The target is a DUF2513 domain-containing protein from Pseudomonas.

Target sequence: MERSPDLLASILHYCVTGTSDWTLNMSVSELYNNLSVDKQQEWPEYLVAGHVWLLADAGFIEVESNGSVIVRVTWNGYEYLDGVKKRKALLNNPFLAHG

Starting antibody Fv, numbered sequentially along each chain: VH: QVQLQESGPGLVKPSETLSLTCTVSGGSINDIDYTWGWIRQPPGKGLEWIGSINYEGSTNYNPSLKSRVTISVDTSKNQFSLKMNSMTAADTAVYYCARLIEYYDSSGGDTEVVFFDYWGQGTLVTVSS VL: QSALTQPPSVSGAPGQRVAISCTGSSANIGAGNDVHWYQQLPRTAPKLLIYGTSRRASGVPDRFSGSQSGTSASLVITGLQPEDEADYFCQSLDFSLEARVFGTGTKVTVL

Co-folded model of the target and the binder:
Amino acid sequence: MERSPDLLASILHYCVTGTSDWTLNMSVSELYNNLSVDKQQEWPEYLVAGHVWLLADAGFIEVESNGSVIVRVTWNGYEYLDGVKKRKALLNNPFLAHG
Amino acid sequence: QVQLQESGPGLVKPSETLSLTCTVSGGSINDIDYTWGWIRQPPGKGLEWIGSINYEGSTNYNPSLKSRVTISVDTSKNQFSLKMNSMTAADTAVYYCARLIEYYDSSGGDTEVVFFDYWGQGTLVTVSS
Amino acid sequence: QSALTQPPSVSGAPGQRVAISCTGSSANIGAGNDVHWYQQLPRTAPKLLIYGTSRRASGVPDRFSGSQSGTSASLVITGLQPEDEADYFCQSLDFSLEARVFGTGTKVTVL
Repeated sequence: MERSPDLLASILHYCVTGTSDWTLNMSVSELYNNLSVDKQQEWPEYLVAGHVWLLADAGFIEVESNGSVIVRVTWNGYEYLDGVKKRKALLNNPFLAHG
Repeated sequence: QVQLQESGPGLVKPSETLSLTCTVSGGSINDIDYTWGWIRQPPGKGLEWIGSINYEGSTNYNPSLKSRVTISVDTSKNQFSLKMNSMTAADTAVYYCARLIEYYDSSGGDTEVVFFDYWGQGTLVTVSS
Repeated sequence: QSALTQPPSVSGAPGQRVAISCTGSSANIGAGNDVHWYQQLPRTAPKLLIYGTSRRASGVPDRFSGSQSGTSASLVITGLQPEDEADYFCQSLDFSLEARVFGTGTKVTVL
């Protein structure tokens, strides 16, 4: 089983989007259901669950003690996602004037 | 399946503004991996890229059309939209919305590879009095 | 004056090979930009066929292949089938126009 950087970024992105008043209540099922159907075929729910565990282990998210619900994104999680967003800015505009 | 559907008026008077909406199903428009674009095709002719927008609202426009085009996104409705001012008969075309996806070639370095993987059915817009 | 030029039409009998050229410039294909190909059946939307010059989209038969060299690209259809009768468009990035550009299109006719 290899880590997927794209899946890690997708999970963090949906966690940030789902954060309200700096709190989050996000399950693996909700994350999986936010994926487009073509991504769901590539990344089954058990793989999403494994990557949630990797993000928690790396200190990018916090999960409840039973491990089933994500309750916040950490500072390091935000920093990682910000780096991803910078790399993806060229996806939409490869002609950036300062590039 | 991921599906895109265009909606809006099929007839626009000269000098007026075209307004089209694309509704996305089978996935969220609020996706860090995708960009959403508009393309048009005059009857019997080729394809012209109009512009694109990402989930944050960052836009990129074809410079030939930039002065009269606005693309916007509404993630709460899972939609993105096109407005095109000052329509003329030359703007008569089928208008498509599409999803742009990036492919990274890890073996060959940082080559941007961006293409349109899902297209809407298209909607004919006729500019006529 | 199009950034990517294709022949207006090509034809072949069922089972034969046809090739479609996409001729660009140093501002697009010659800059090292990949070429993508779209198939458009009559009165339908374009559909992704080839991306990254030579990679087939999901569900595309291996009789479709793509390549590029210099400032040009090519789409080849072997074992031509009646359902391949369609318009085909190449697409790339053009740094001079600062735009995503499509080729002029090629109608494939199956005889």

All structures and outcomes here are inferred from computer predictions, not measured.

## Design 1: G26L, S28D, D33N, Y55W

Combining heavy-chain G26L, S28D and D33N in CDR-H1 with Y55W in CDR-H2 comes out ahead of the starting antibody in the prediction, making this the reference.

Heavy-chain Asp33 formed salt bridges with target Lys39 and Lys88, but sat near the like-charged Asp6. Neutral Asn33 keeps a hydrogen bond to target Ser10 and bonds to Lys88 and the Asp6 backbone, plausibly relieving repulsion. Heavy-chain Leu26 packs against target Val37, and the backbone bond at this position moves from Val37 to Asp38. The larger ring of heavy-chain Trp55 rests on target Lys85 and Lys88, where tyrosine met His13 and Lys85. Heavy-chain Asp28, like the serine before it, only grazes the target. No single mutation can take the credit.

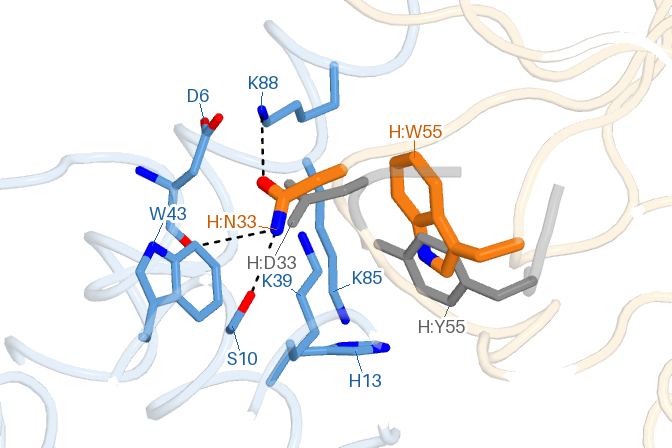
Heavy-chain D33N and Y55W near target Asp6, Ser10, Lys85 and Lys88, with old side chains gray, new ones orange and target residues blue. These views use one predicted model apiece and draw its polar contacts as dashes; the description keeps to bonds found in a majority of the models.

## Design 2: T35D, E112L

With heavy-chain T35D and E112L, the design comes out behind the reference in the prediction.

Leu112 in CDR-H3 gains packing against target Leu91, which glutamate hardly reached. In CDR-H1, however, Asp35 gives up threonine's packing on target Asn92. That loss, or a charge placed near the nonpolar Leu91, may outweigh the gain.

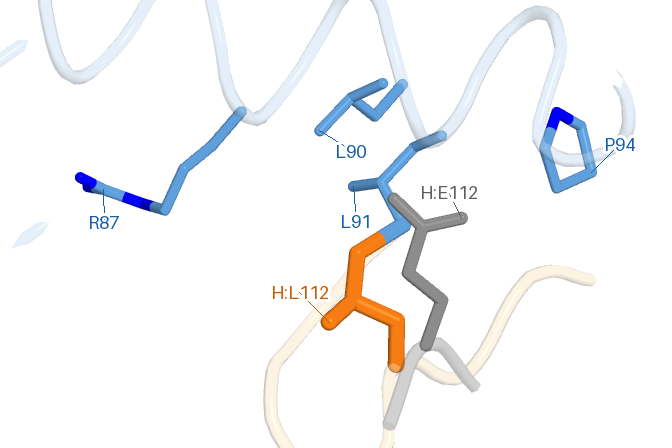
Heavy-chain E112L near target Arg87, Leu90, Leu91 and Pro94.

## Design 3: D28Y, I32A

Heavy-chain D28Y and I32A leave the design far behind in the prediction.

The model finds no reliable placement, so only the old contacts offer clues. Heavy-chain Ile32 packed against Ala9 and His13 on a target helix, and alanine is probably too short to fill that space. The peripheral position 28 could also contribute.

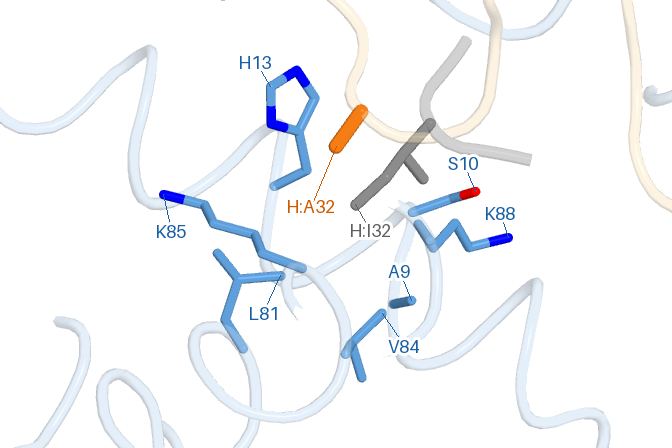
Heavy-chain I32A among target Ala9, His13, Lys85 and Lys88.

## Design 4: D28T, I32V, N33S, L93N

Heavy-chain D28T, I32V and N33S, together with light-chain L93N, also come out far behind in the prediction.

The docking is too uncertain to read. Heavy-chain Val32 and Ser33 shorten side chains that contacted the target helix running through Asp6 and His13. Light-chain Asn93 puts a polar group where leucine packed on target Pro94 and Phe95. Any of these could be costly.

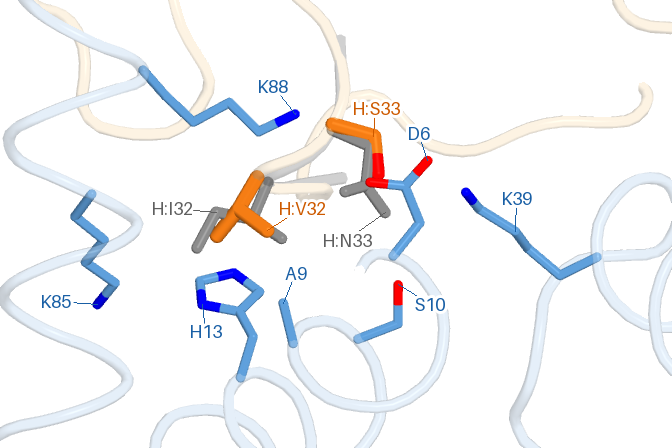
Heavy-chain I32V and N33S near target Asp6, Ala9, Ser10 and His13.

## Design 5: G27S

On its own, heavy-chain G27S comes out ahead in the prediction and becomes the reference.

Glycine only brushed target Ser36 and Asp38, whereas serine hydrogen-bonds to Asp38. A small hydroxyl suits a carboxylate, which likely explains the gain. Heavy-chain Val2 also settles against target Asp38 and heavy-chain Trp55 against target His13, while heavy-chain Gln1 loses a backbone bond to target Gln41.

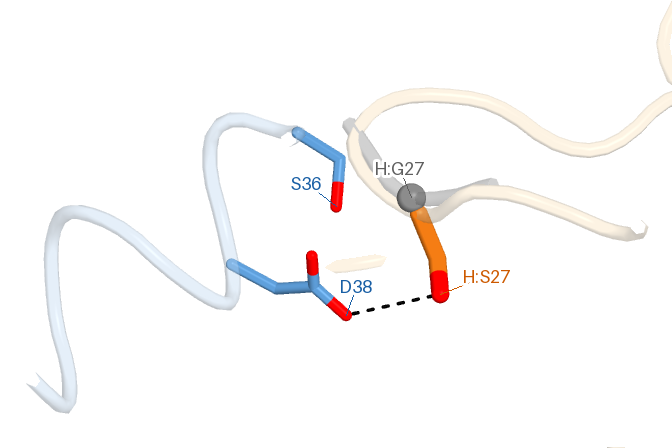
Heavy-chain G27S beside target Ser36 and Asp38.

## Design 6: L26G

Reverting with heavy-chain L26G comes out about level in the prediction, so the reference keeps leucine.

The packing against target Val37 disappears, but the backbone hydrogen bond to target Asp38 survives. The leucine side chain apparently adds little in this setting.

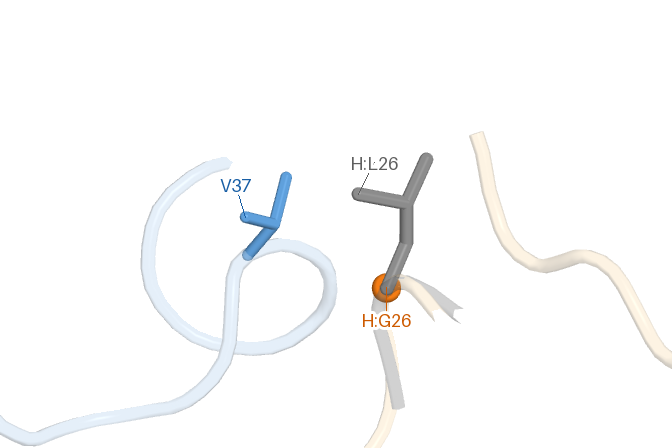
Heavy-chain L26G next to target Val37.

## Design 7: I101F, D94R

Pairing heavy-chain I101F with light-chain D94R puts the design far behind in the prediction.

No trustworthy complex emerges. The original residues only skimmed target Leu91 and Phe95, respectively, so direct contacts don't explain the drop. Added bulk or the reversed charge might disturb the CDR3 loops.

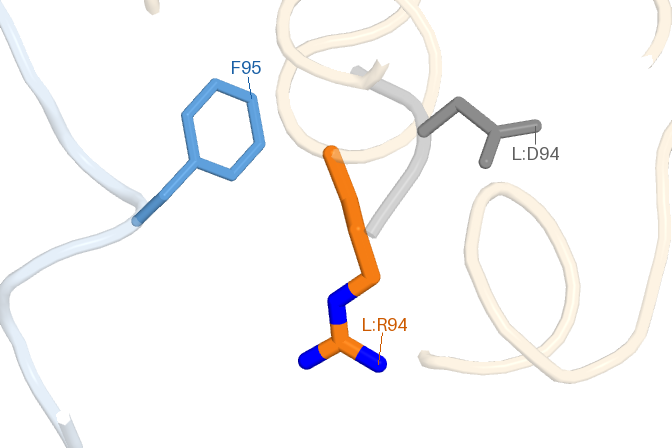
Light-chain D94R near target Phe95, with the variant laid onto the reference's pose.

## Design 8: D28R

The single mutation heavy-chain D28R comes out behind in the prediction.

Both side chains make only glancing contact with target Ser36, but the neighbors suffer. Heavy-chain Leu26 and Ser27 lose their hydrogen bonds to target Asp38, and heavy-chain Asp31 loses its salt bridge to target Lys39. Position 28 seems to act indirectly, perhaps through how CDR-H1 sits.

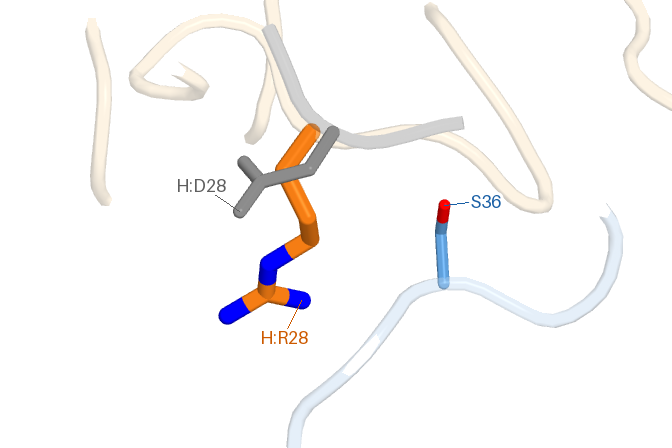
Heavy-chain D28R near target Ser36.

## Design 9: D28N, I53Y, E102Q, D94L

A design carrying heavy-chain D28N, I53Y and E102Q plus light-chain D94L lands far behind in the prediction.

The model cannot dock it with confidence. Heavy-chain Glu102 had salt bridges to target Arg87 and Lys88 and packed on Leu91, though it lay near the negative Asp6. The other mutated residues had little contact with the target, and the cause remains unresolved.

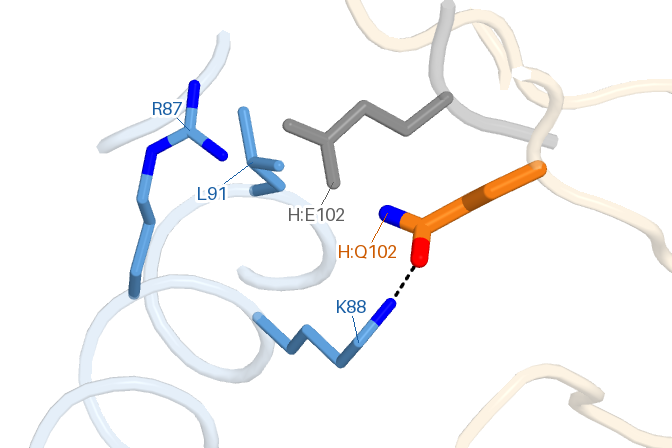
Heavy-chain E102Q near target Arg87, Lys88 and Leu91.

## Design 10: D28S, T35Y

The prediction puts heavy-chain D28S with T35Y behind the reference.

Threonine packed on target Leu91 and Asn92. Tyrosine keeps Asn92 and trades Leu91 for packing and a backbone hydrogen bond at Lys88. Meanwhile, heavy-chain Asp31 loses its bridge to target Lys39, and heavy-chain Asn33 its bond to the target Asp6 backbone. The bulky ring may displace the loop, although Ser28, still marginal at the interface, could share responsibility.

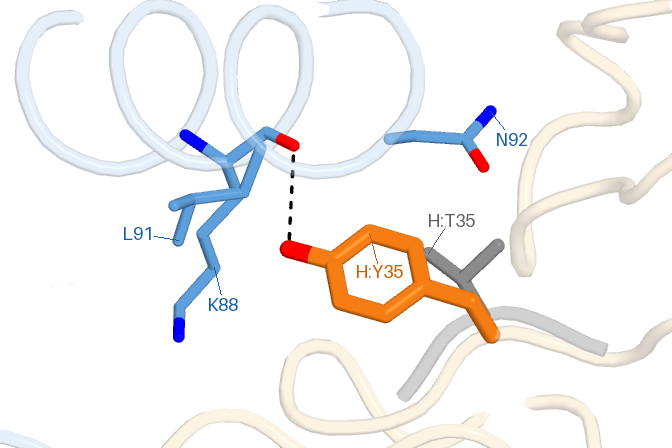
Heavy-chain T35Y beside target Lys88, Leu91 and Asn92.

## Design 11: S27R, E112Q

Together, heavy-chain S27R and E112Q come out behind in the prediction.

Heavy-chain Arg27 replaces serine's hydrogen bond with salt bridges to target Asp38 and Glu42. Yet heavy-chain Leu26 loses its hold on target Val37 and Asp38, suggesting that the long side chain pushes the loop away. Heavy-chain Gln112 also exchanges a salt bridge with target Arg87 for a bond to its backbone, so either mutation could be responsible.

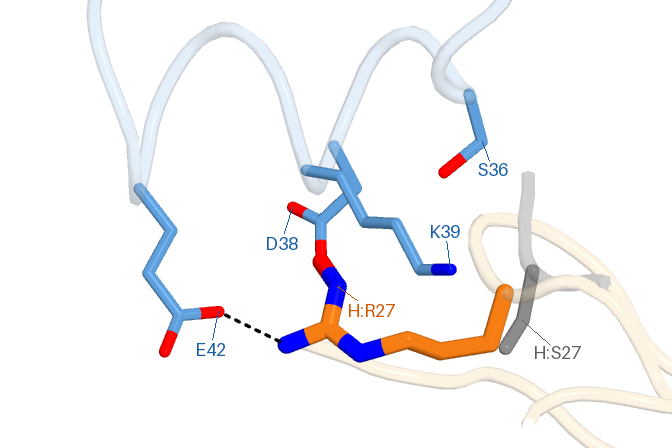
Heavy-chain S27R near target Asp38, Lys39 and Glu42.

## Design 12: S52E

Heavy-chain S52E, in CDR-H2, comes out behind in the prediction.

Serine hydrogen-bonded to target Asn92, which glutamate scarcely contacts. Heavy-chain Ser58 and Asn60 and light-chain Arg100 also lose contacts with that asparagine, though heavy-chain Thr35 gains a bond to it. This close polar network probably has little room for a longer, charged side chain.

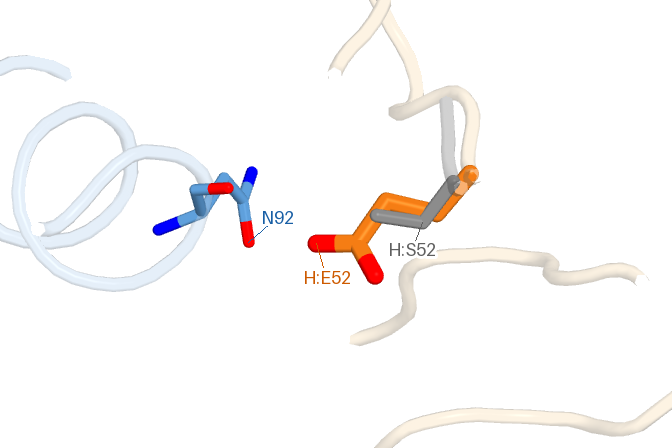
Heavy-chain S52E beside target Asn92.

## Design 13: E102N, V114P

With heavy-chain E102N and V114P in CDR-H3, the design comes out ahead in the prediction and takes over as the reference.

Heavy-chain Asn102 gives up the salt bridges to target Arg87 and Lys88, but hydrogen-bonds to Lys88, still packs on Leu91 and no longer puts a negative charge near Asp6. Heavy-chain Pro114 packs on target Leu91 as valine did, and may stiffen the loop. Either could drive the gain, and since design 9 also neutralized position 102, charge removal is no guarantee.

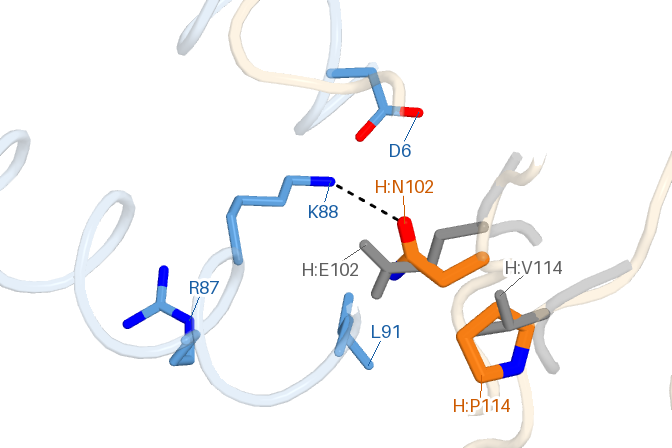
Heavy-chain E102N and V114P near target Asp6, Arg87, Lys88 and Leu91.

## Design 14: L26G, S27G, N33D, W55Y

Restoring the starting residues with heavy-chain L26G, S27G, N33D and W55Y comes out far behind in the prediction.

The two glycines lose the hydrogen bonds to target Asp38. Heavy-chain Asp33 regains salt bridges to target Lys39 and Lys88 but drops its bonds to Asp6 and Ser10, and heavy-chain Tyr55 misses target Lys88. Since L26G alone made little difference, the other reversions probably matter more.

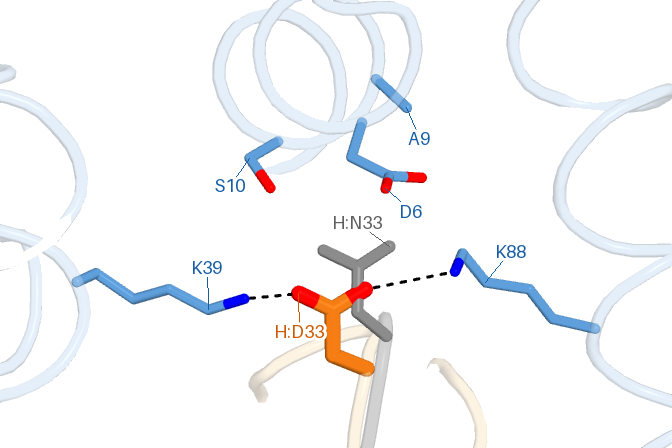
Heavy-chain N33D among target Asp6, Ser10, Lys39 and Lys88.

## Design 15: L26F, I32F, Y34H, S52Y

The prediction places heavy-chain L26F, I32F, Y34H and S52Y far behind the reference.

Heavy-chain Phe26 keeps leucine's contacts, Phe32 spreads further across the target's helices, and Tyr52 packs on target Asn92 and bonds to its backbone. However, heavy-chain His34 loses tyrosine's bond to target Asp38, and heavy-chain Asp31 and Asn33 lose polar contacts with target Ser10, Lys39 and Asp6. The added bulk may be prying these apart.

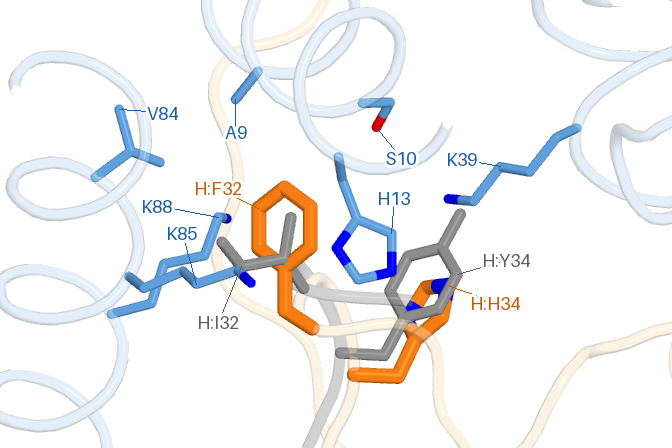
Heavy-chain I32F and Y34H near target Ala9, His13, Lys39 and Lys88.

## Design 16: N30Y

Heavy-chain N30Y comes out roughly even in the prediction, and the reference stands.

Asparagine only brushed target His13, while tyrosine packs on His13 and Thr17. This extra contact, apparently at the rim, brings no clear benefit.

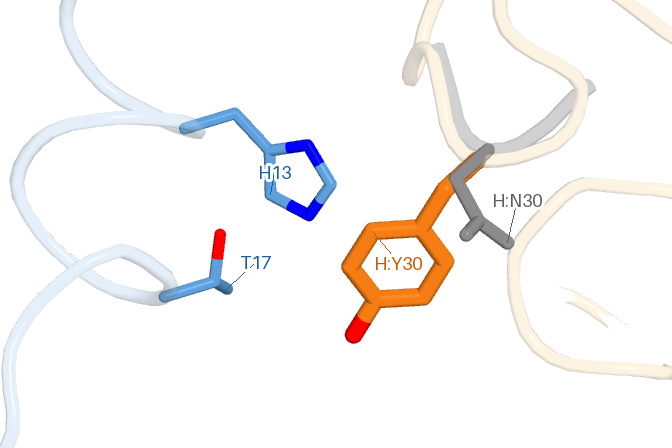
Heavy-chain N30Y beside target His13 and Thr17.

## What the predictions favor

Design 13 is best overall, carrying heavy-chain G26L, G27S, S28D, D33N, Y55W, E102N and V114P. It comes out far ahead of the start in the prediction, with a moderately confident interface.

Final sequence: VH: QVQLQESGPGLVKPSETLSLTCTVSLSDINDINYTWGWIRQPPGKGLEWIGSINWEGSTNYNPSLKSRVTISVDTSKNQFSLKMNSMTAADTAVYYCARLINYYDSSGGDTEVPFFDYWGQGTLVTVSS VL: QSALTQPPSVSGAPGQRVAISCTGSSANIGAGNDVHWYQQLPRTAPKLLIYGTSRRASGVPDRFSGSQSGTSASLVITGLQPEDEADYFCQSLDFSLEARVFGTGTKVTVL

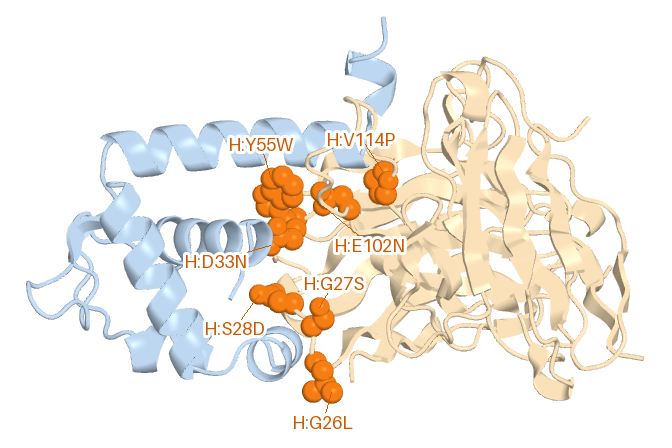
The final complex, with the target pale blue, the binder pale orange and side chains that differ from the start as orange spheres.

Around target Asp38 and Lys39, the predictions favor a close-fitting CDR-H1, with a small hydrogen-bond donor at heavy-chain 27, supported by Asp28, Asp31 and Tyr34. Where target Asp6 lies near Lys88, they favor designs with neutral asparagines at heavy-chain 33 and 102 over those with acids.

Target Ala9, His13 and Lys85 appear to suit a medium hydrophobic side chain, heavy-chain Ile32, with Trp55 alongside. Target Asn92 suits compact polar partners, especially heavy-chain Ser52. Nonpolar contacts complete the interface: heavy-chain Pro114 on target Leu91, and light-chain Leu93 and Phe95 around target Pro94 and Phe95.

The predictions argue against arginine at heavy-chain 28 and glutamate at 52 and, less cleanly, against resizing 32 or adding bulk or charge at 27 and 35. They tend to favor side chains that preserve the neighboring hydrogen bonds over those that add contacts at their expense.